# Interface edits in a nanobody against a PUA-like domain protein

## The target surface and the starting design

The nanobody covered a largely hydrophobic surface formed by strands, loops and an adjoining helix of its target, an rRNA small subunit methyltransferase F RNA-binding PUA-like domain-containing protein. All structures and binding effects here were computed, so experiments might show otherwise.

Target sequence: MEIKILNSKEKHKIAEKLKERFGIASIPYIIVQSGKERLRIASINLSIDELEKLSKNANIELIGLYFATLVNEEIRLSMDATHLLKSQINKNILEISESEKDEWLKGRDLQRENAERGFVVIKYRDDLLGTGKLSQDKISNFIPKERRIKENR

Starting nanobody sequence: DVQLVESGGGLVQAGGSLGLSCAASGTIQGIFAVGWYRQAPGKQREMVATSFFDGDLKYADSAKGRFTISRDNAKNTVYLQMNSLKPEDTAVYYCNYITLTASFRLVSYWGQGTQVTVSS

Structure prediction before any mutation:
Amino acid sequence: MEIKILNSKEKHKIAEKLKERFGIASIPYIIVQSGKERLRIASINLSIDELEKLSKNANIELIGLYFATLVNEEIRLSMDATHLLKSQINKNILEISESEKDEWLKGRDLQRENAERGFVVIKYRDDLLGTGKLSQDKISNFIPKERRIKENR
Amino acid sequence: DVQLVESGGGLVQAGGSLGLSCAASGTIQGIFAVGWYRQAPGKQREMVATSFFDGDLKYADSAKGRFTISRDNAKNTVYLQMNSLKPEDTAVYYCNYITLTASFRLVSYWGQGTQVTVSS
Repeated sequence: MEIKILNSKEKHKIAEKLKERFGIASIPYIIVQSGKERLRIASINLSIDELEKLSKNANIELIGLYFATLVNEEIRLSMDATHLLKSQINKNILEISESEKDEWLKGRDLQRENAERGFVVIKYRDDLLGTGKLSQDKISNFIPKERRIKENR
Repeated sequence: DVQLVESGGGLVQAGGSLGLSCAASGTIQGIFAVGWYRQAPGKQREMVATSFFDGDLKYADSAKGRFTISRDNAKNTVYLQMNSLKPEDTAVYYCNYITLTASFRLVSYWGQGTQVTVSS
């Protein structure tokens, strides 16, 4: 699997997409592209002392987070990214009802007439619940299978 | 795995110059940092110069203004140009790559080292 740490120019392109679509002003993380579309992030702050210790010692494991997917020049935030960046997100937020929230958390698409198109952040009260995609008559759901409430409920 | 091959070491008079190079075998993905370290007899290995994935550079105080790190990504090669050499620069010089794996681990690779000897 190909892995690429985005340089400053490449990171800037991602940051511009996030600012334009979701109002996100700051991404204080390294961004790692896995394969063609997936973006992961991690915090890393290695001092010279830590670099020298790494040179003598075992591997350091970073905690990485699936952050976003690039889809045809559009950017889709992961559910965890909406939680991490909650305080910065101020554009393209769609409020859903309690009954819609229950369907949404089960991984189901929502049936809605939409005038707008593209990726939106789904909100219920104070909670951001990941990203949806608006089409004419539905909101497509991207909650990962392992994060969904079971269907038999 | 990655193998690193250093070259360019040798004997030089004080005030002289040497260019070190370090070629990496195969394709290296996830480069976080590449750098040069040195170890003089009886001393701990120390950082000389480091080039980061974002283009940022760091130099030890003893190297600033005299040494220049550079990279040729097409050749998977990192260089250290050393000018105005002093006897205190005598050491084994090692190149180092720090890479990020797909499992999000930082992994360090070292060359075998090349001897630099600066005579008075």

Residues were numbered sequentially along each chain, without an antibody numbering scheme. The binder's CDR1 and CDR2 met target I3, I5, I30, I44, L46 and L51. Its CDR3 paired with the backbone of target I60 and L62, and its framework lay against the helix bearing target I48, E52 and S55. Each variant was made from, and compared with, the best design up to that point, called the parent sequence.

## F52L

In CDR2, F52 rested against target L51 and was changed to leucine. The predicted effect on affinity was strongly beneficial, and this variant became the parent sequence.

L52 reached both target L46 and L51. Binder Y37 gained contact with target E52 and a hydrogen bond to S55, and binder M47 met target L51, although binder Q29 lost its contacts. The smaller side chain probably let the framework settle against the helix.

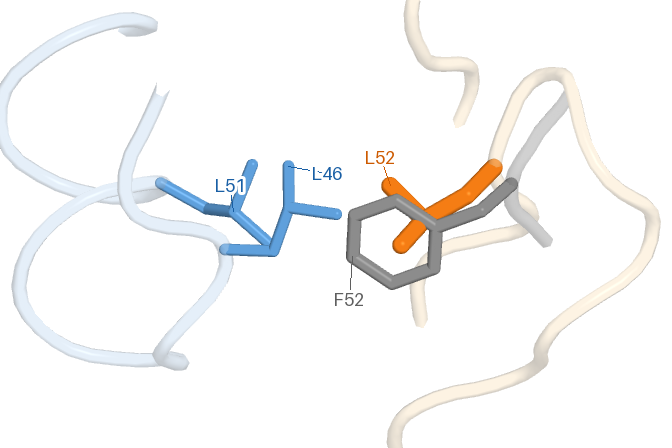
F52L is shown with the old side chain in gray, the new one in orange, and target L46 and L51 in blue. Here and below, any dashes link polar atoms that lie close in one sampled model; only those that persist from model to model count as bonds in the text.

## V107H and S108P

In CDR3, V107 grazed target A58 and N59, while S108 hydrogen-bonded to the backbone of target S55 and A58. Carrying V107H and S108P, the binder was predicted to bind worse than the parent sequence.

H107 remained peripheral. P108 touched target S55, N57 and A58 but made neither hydrogen bond. Proline lacks both a hydroxyl and a backbone NH, a plausible cause, although the edits were not separated.

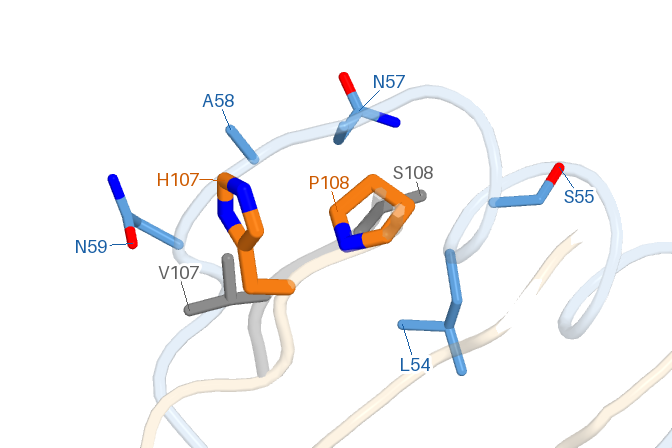
S108P and V107H are shown with target L54, S55, N57, A58 and N59.

## D54E and S108T

This variant changed D54, whose backbone bonded to target S8, and S108, the partner of target S55 and A58. Under D54E and S108T, the modelled interface became much weaker.

E54 kept its backbone bond. T108 still touched target S55 but lost the serine's hydrogen bonds, and binder Y37 also lost its bond to S55. Threonine's extra methyl group may have crowded this spot, though a contribution from D54E could not be excluded.

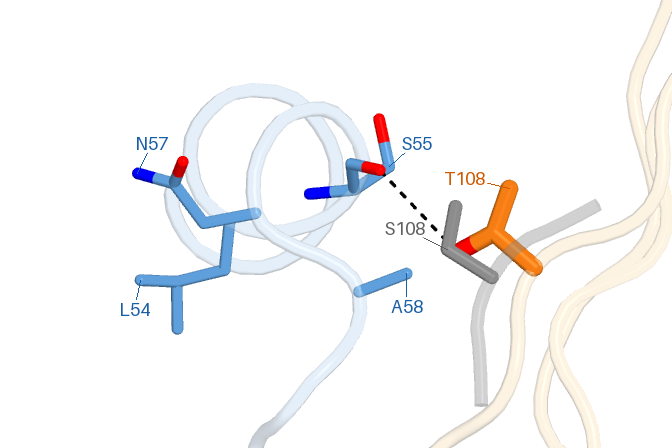
S108T is shown with target L54, S55, N57 and A58.

## D56R

D56 in CDR2 had no consistent contact with the target. With arginine swapped in, the binder ended up with about the same predicted affinity as the parent sequence. R56 only brushed target L46, so the charge reversal probably lay too far out to matter.

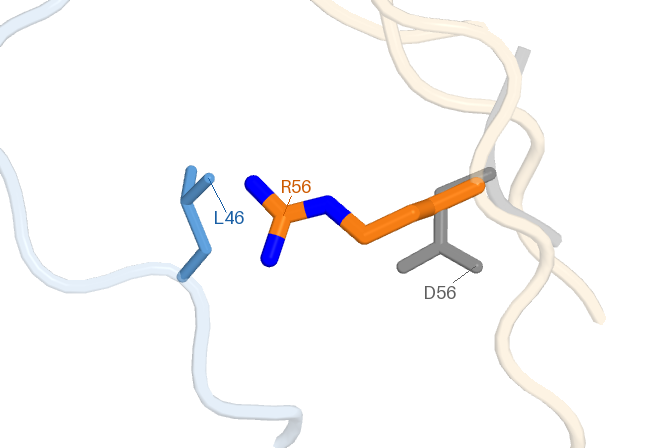
D56R is shown with target L46.

## G30F

G30 in CDR1, which lightly touched target I3 and I5, was changed to phenylalanine. The expected effect on affinity was severely detrimental. The variant could not be placed reliably on the target, leaving no contacts to interpret. There may have been too little room for a ring beside the target strand.

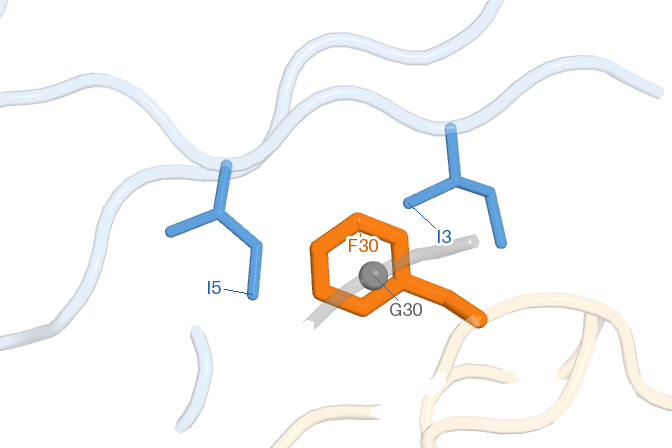
G30F is shown with target I3 and I5.

## G30A

The same glycine beside target I3 and I5 was next changed to alanine. Carrying G30A, the binder was predicted to bind much like the parent sequence, which was retained. A30 nestled against both isoleucines, suggesting that a methyl group fitted but added little alone.

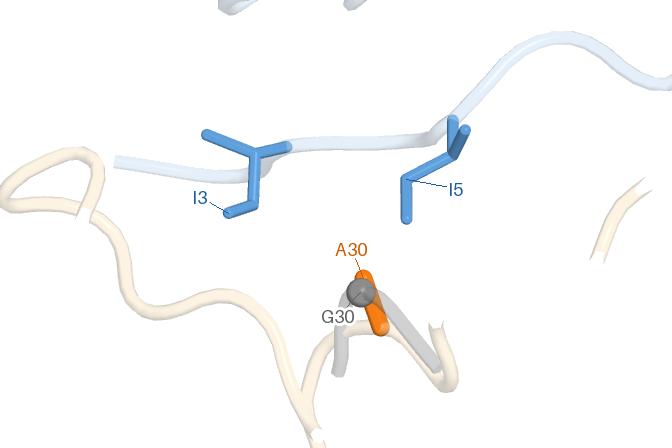
G30A is shown with target I3 and I5.

## L100M and L106P

In CDR3, L100 lay among target I3, I5, V32 and L62, while L106 touched target L54 and paired with the backbone of I60. Under L100M and L106P, the computed interface became far weaker.

M100 contacted target L54 and L62 but left I3, I5 and V32. P106 touched target L54 and N57 and lost the backbone bond. Binder M47, L52 and K58 also lost contacts. Either poorer hydrophobic filling or proline's disruption of the backbone pairing could have been responsible.

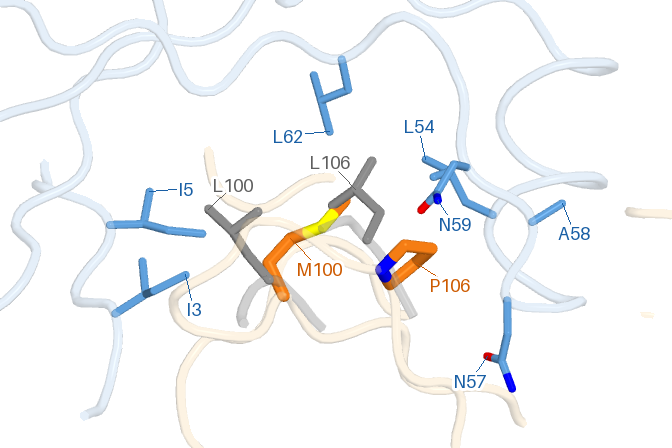
L106P and L100M are shown with target I3, I5, L54, N57, A58, N59 and L62.

## L100W and L106I

The same leucines were edited again, L100 from its cluster around target V32 and L106 from beside target L54 and I60. With tryptophan and isoleucine swapped in, respectively, the nanobody ended up a weaker predicted binder.

W100 reached target A42 and I44, and I106 bonded to the backbone of target N59 and I60. However, contacts from these positions to target I3 and L54 disappeared, and binder F104 lost its packing against target A42, L62 and G64. The bulky indole may have displaced that ring, although neither edit was tested alone.

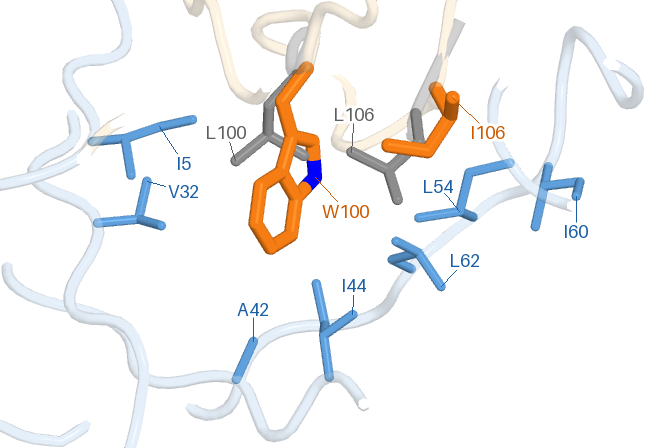
L100W and L106I are shown with target I5, V32, A42, I44, L54, I60 and L62.

## G30M

Binder G30, still in marginal contact with target I3 and I5, was changed to methionine. The predicted effect on affinity was strongly detrimental, and no dependable binding arrangement emerged. Together with the phenylalanine and alanine results, this suggested a size limit that even a flexible side chain could not evade.

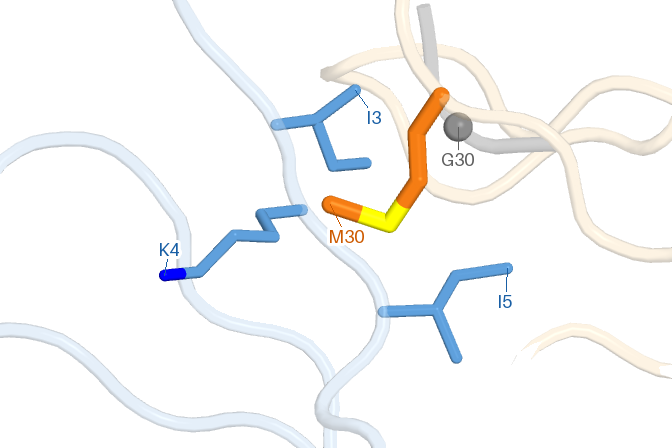
G30M, laid onto the pose of the parent sequence, is shown with target I3, K4 and I5.

## N96L and F104M

Binder N96 skimmed target S55, while binder F104 spread across target V32, R40, A42, L62, I63 and G64. Carrying N96L and F104M, the binder was expected to bind less well than the parent sequence.

M104 kept only the contact with target V32 and a backbone bond to L62. L96 pressed against target S55, while binder Y37 lost its hold on target E52 and S55. Removal of the broad aromatic face, disturbance at the helix, or both could explain the decline.

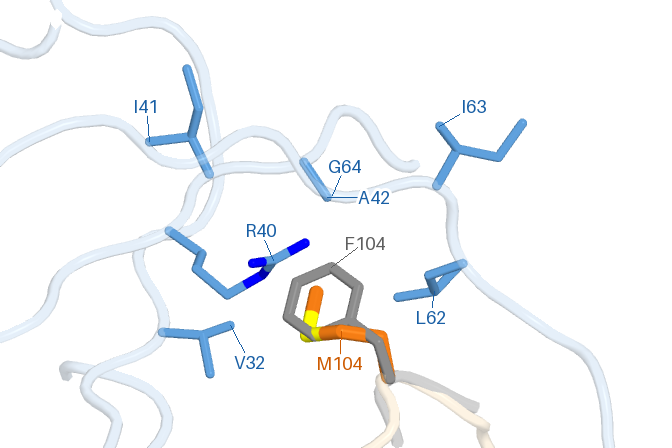
F104M is shown with target V32, R40, I41, A42, L62, I63 and G64.

## G30A and L106F

This variant combined edits at G30, near target I3 and I5, and L106, whose side chain touched target L54. Under G30A and L106F, the modelled interface became stronger, and both edits joined F52L in the parent sequence.

A30 again met target I3 and I5. F106 contacted target I44, L54, I60 and L62 and paired with the backbone of N59 and I60. Binder F32 also reached target L54. Because G30A alone had been neutral, the gain probably came from the ring filling a hydrophobic hollow, though cooperation between the edits remained possible.

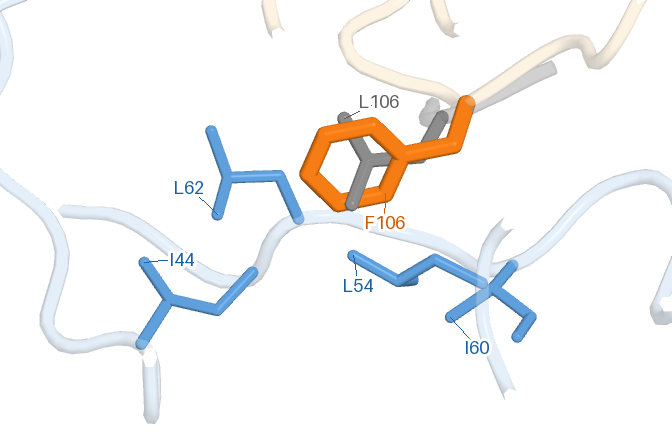
L106F is shown with target I44, L54, I60 and L62.

## I98P

I98 in CDR3 sat against target L54 and S55. With proline swapped in, the nanobody ended up a far weaker predicted binder. Its position on the target was too uncertain for contacts to be assigned. Proline may have distorted the strand leading into the CDR3 loop while also removing hydrophobic bulk.

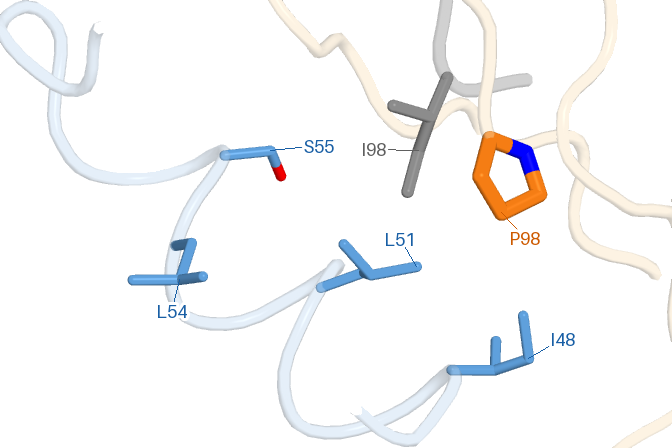
I98P is shown with target I48, L51, L54 and S55.

## I31T

I31 in CDR1, which made only glancing contact with target I5, was changed to threonine. Essentially no effect on affinity was predicted, and the edit was not kept. T31 touched I5 just as lightly, suggesting that the interface depended little on this side chain.

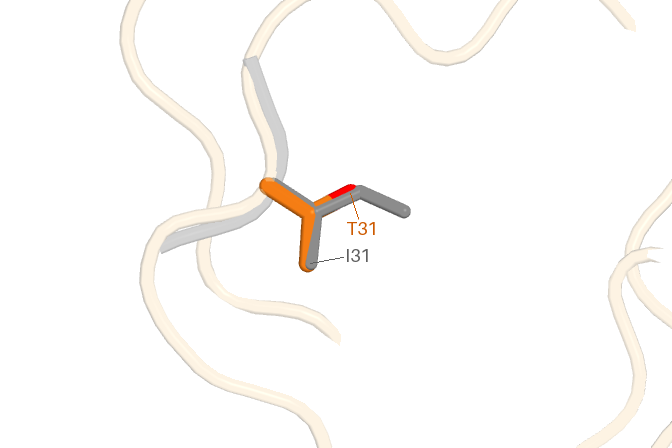
I31T is shown with no target residue near enough to be drawn.

## T101N

T101 in CDR3 lay just within reach of target I3. Carrying T101N, the binder was computed to bind about as well as the parent sequence, which stayed unchanged. N101 remained at the margin, where a polar exchange probably mattered little. Binder R105 lost a hydrogen bond to target N59 but gained contact with I60.

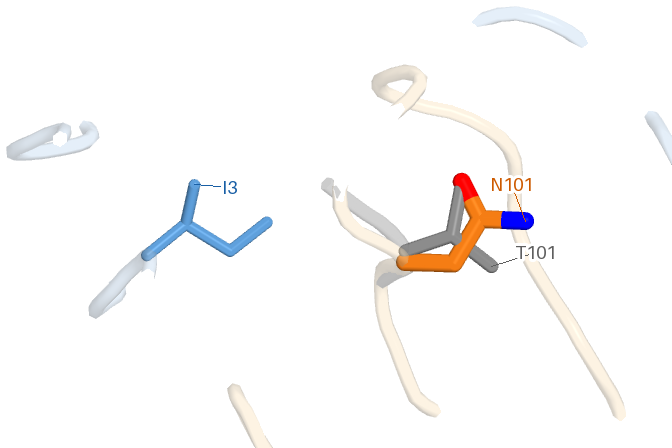
T101N is shown with target I3.

## F104Y

In the parent sequence, F104 now lay against target V32 and R40 and bonded to the backbone of L62. Under F104Y, the predicted interface became neither clearly stronger nor weaker, and phenylalanine was retained. Y104 reproduced these contacts, suggesting that the ring did the work and the hydroxyl was merely tolerated.

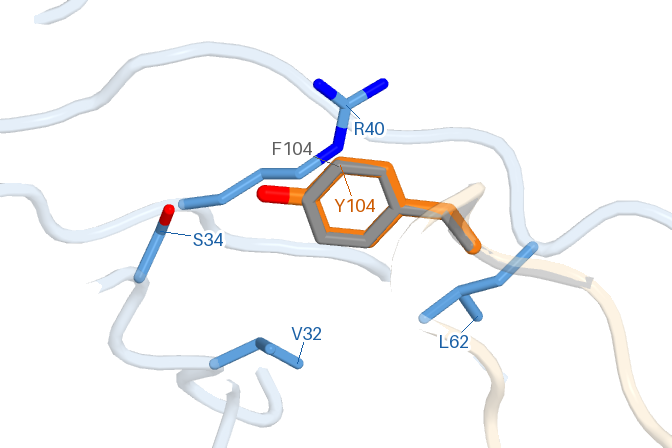
F104Y is shown with target V32, S34, R40 and L62.

## F53E and A102Q

F53 in CDR2 covered target I5 and I30, while A102 in CDR3 grazed target M1 and I3. With F53E and A102Q swapped in, the nanobody ended up with much weaker predicted binding.

Q102 touched target M1 and hydrogen-bonded to its backbone, but E53 lost target I30, and binder A30, Y37 and M47 also lost interactions. Placing a carboxylate against hydrophobic isoleucines was the likelier cause, although no variant isolated it.

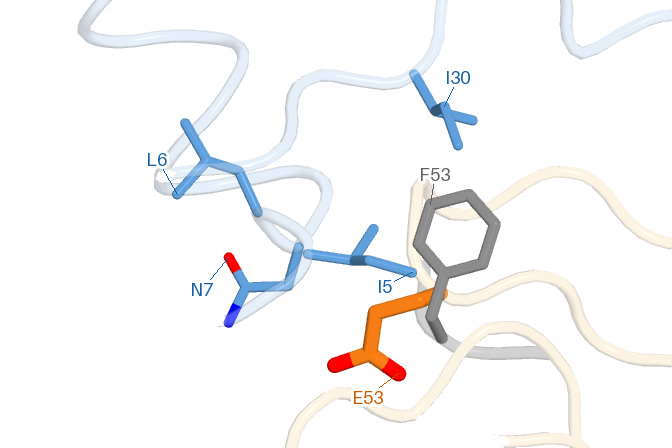
F53E is shown with target I5, L6, N7 and I30.

## The design carrying G30A, F52L and L106F

The best design overall carried G30A, F52L and L106F. It was predicted to bind far better than the starting nanobody, and its interface was modelled with confidence.

Final nanobody sequence: DVQLVESGGGLVQAGGSLGLSCAASGTIQAIFAVGWYRQAPGKQREMVATSLFDGDLKYADSAKGRFTISRDNAKNTVYLQMNSLKPEDTAVYYCNYITLTASFRFVSYWGQGTQVTVSS

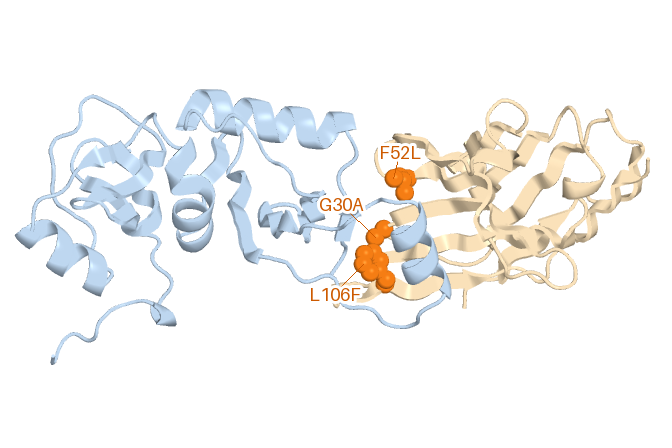
The final complex is shown with the target in pale blue, the binder in pale orange, and the side chains changed by G30A, F52L and L106F as orange spheres.

## What the predictions favored

The predictions favored hydrophobic side chains matched in size to each part of the surface. On the binder, these were leucine at 52 against target L46 and L51, and phenylalanine at 106 among target I44, L54, I60 and L62. Position 30 accepted glycine or alanine, and 104 accepted phenylalanine or tyrosine. Binder F32, F53, I98 and L100 completed the hydrophobic face, although F32 was never edited, I98 was changed only to proline, and F53 and L100 were changed only in pairs of edits.

Polar contacts bordered this face. CDR3 paired with the backbone of target N59, I60 and L62, binder R105 formed a salt bridge with target E61, and binder Y37, S108 and W110 hydrogen-bonded to target S55. Binder positions 31, 56 and 101 tolerated the edits tried.

The predictions disfavored large side chains at binder position 30 and proline at 98. With less certainty, because the edits were paired, they also disfavored proline at 106 or 108, threonine at 108, a negative charge at 53, methionine or tryptophan at 100, and loss of the ring at 104.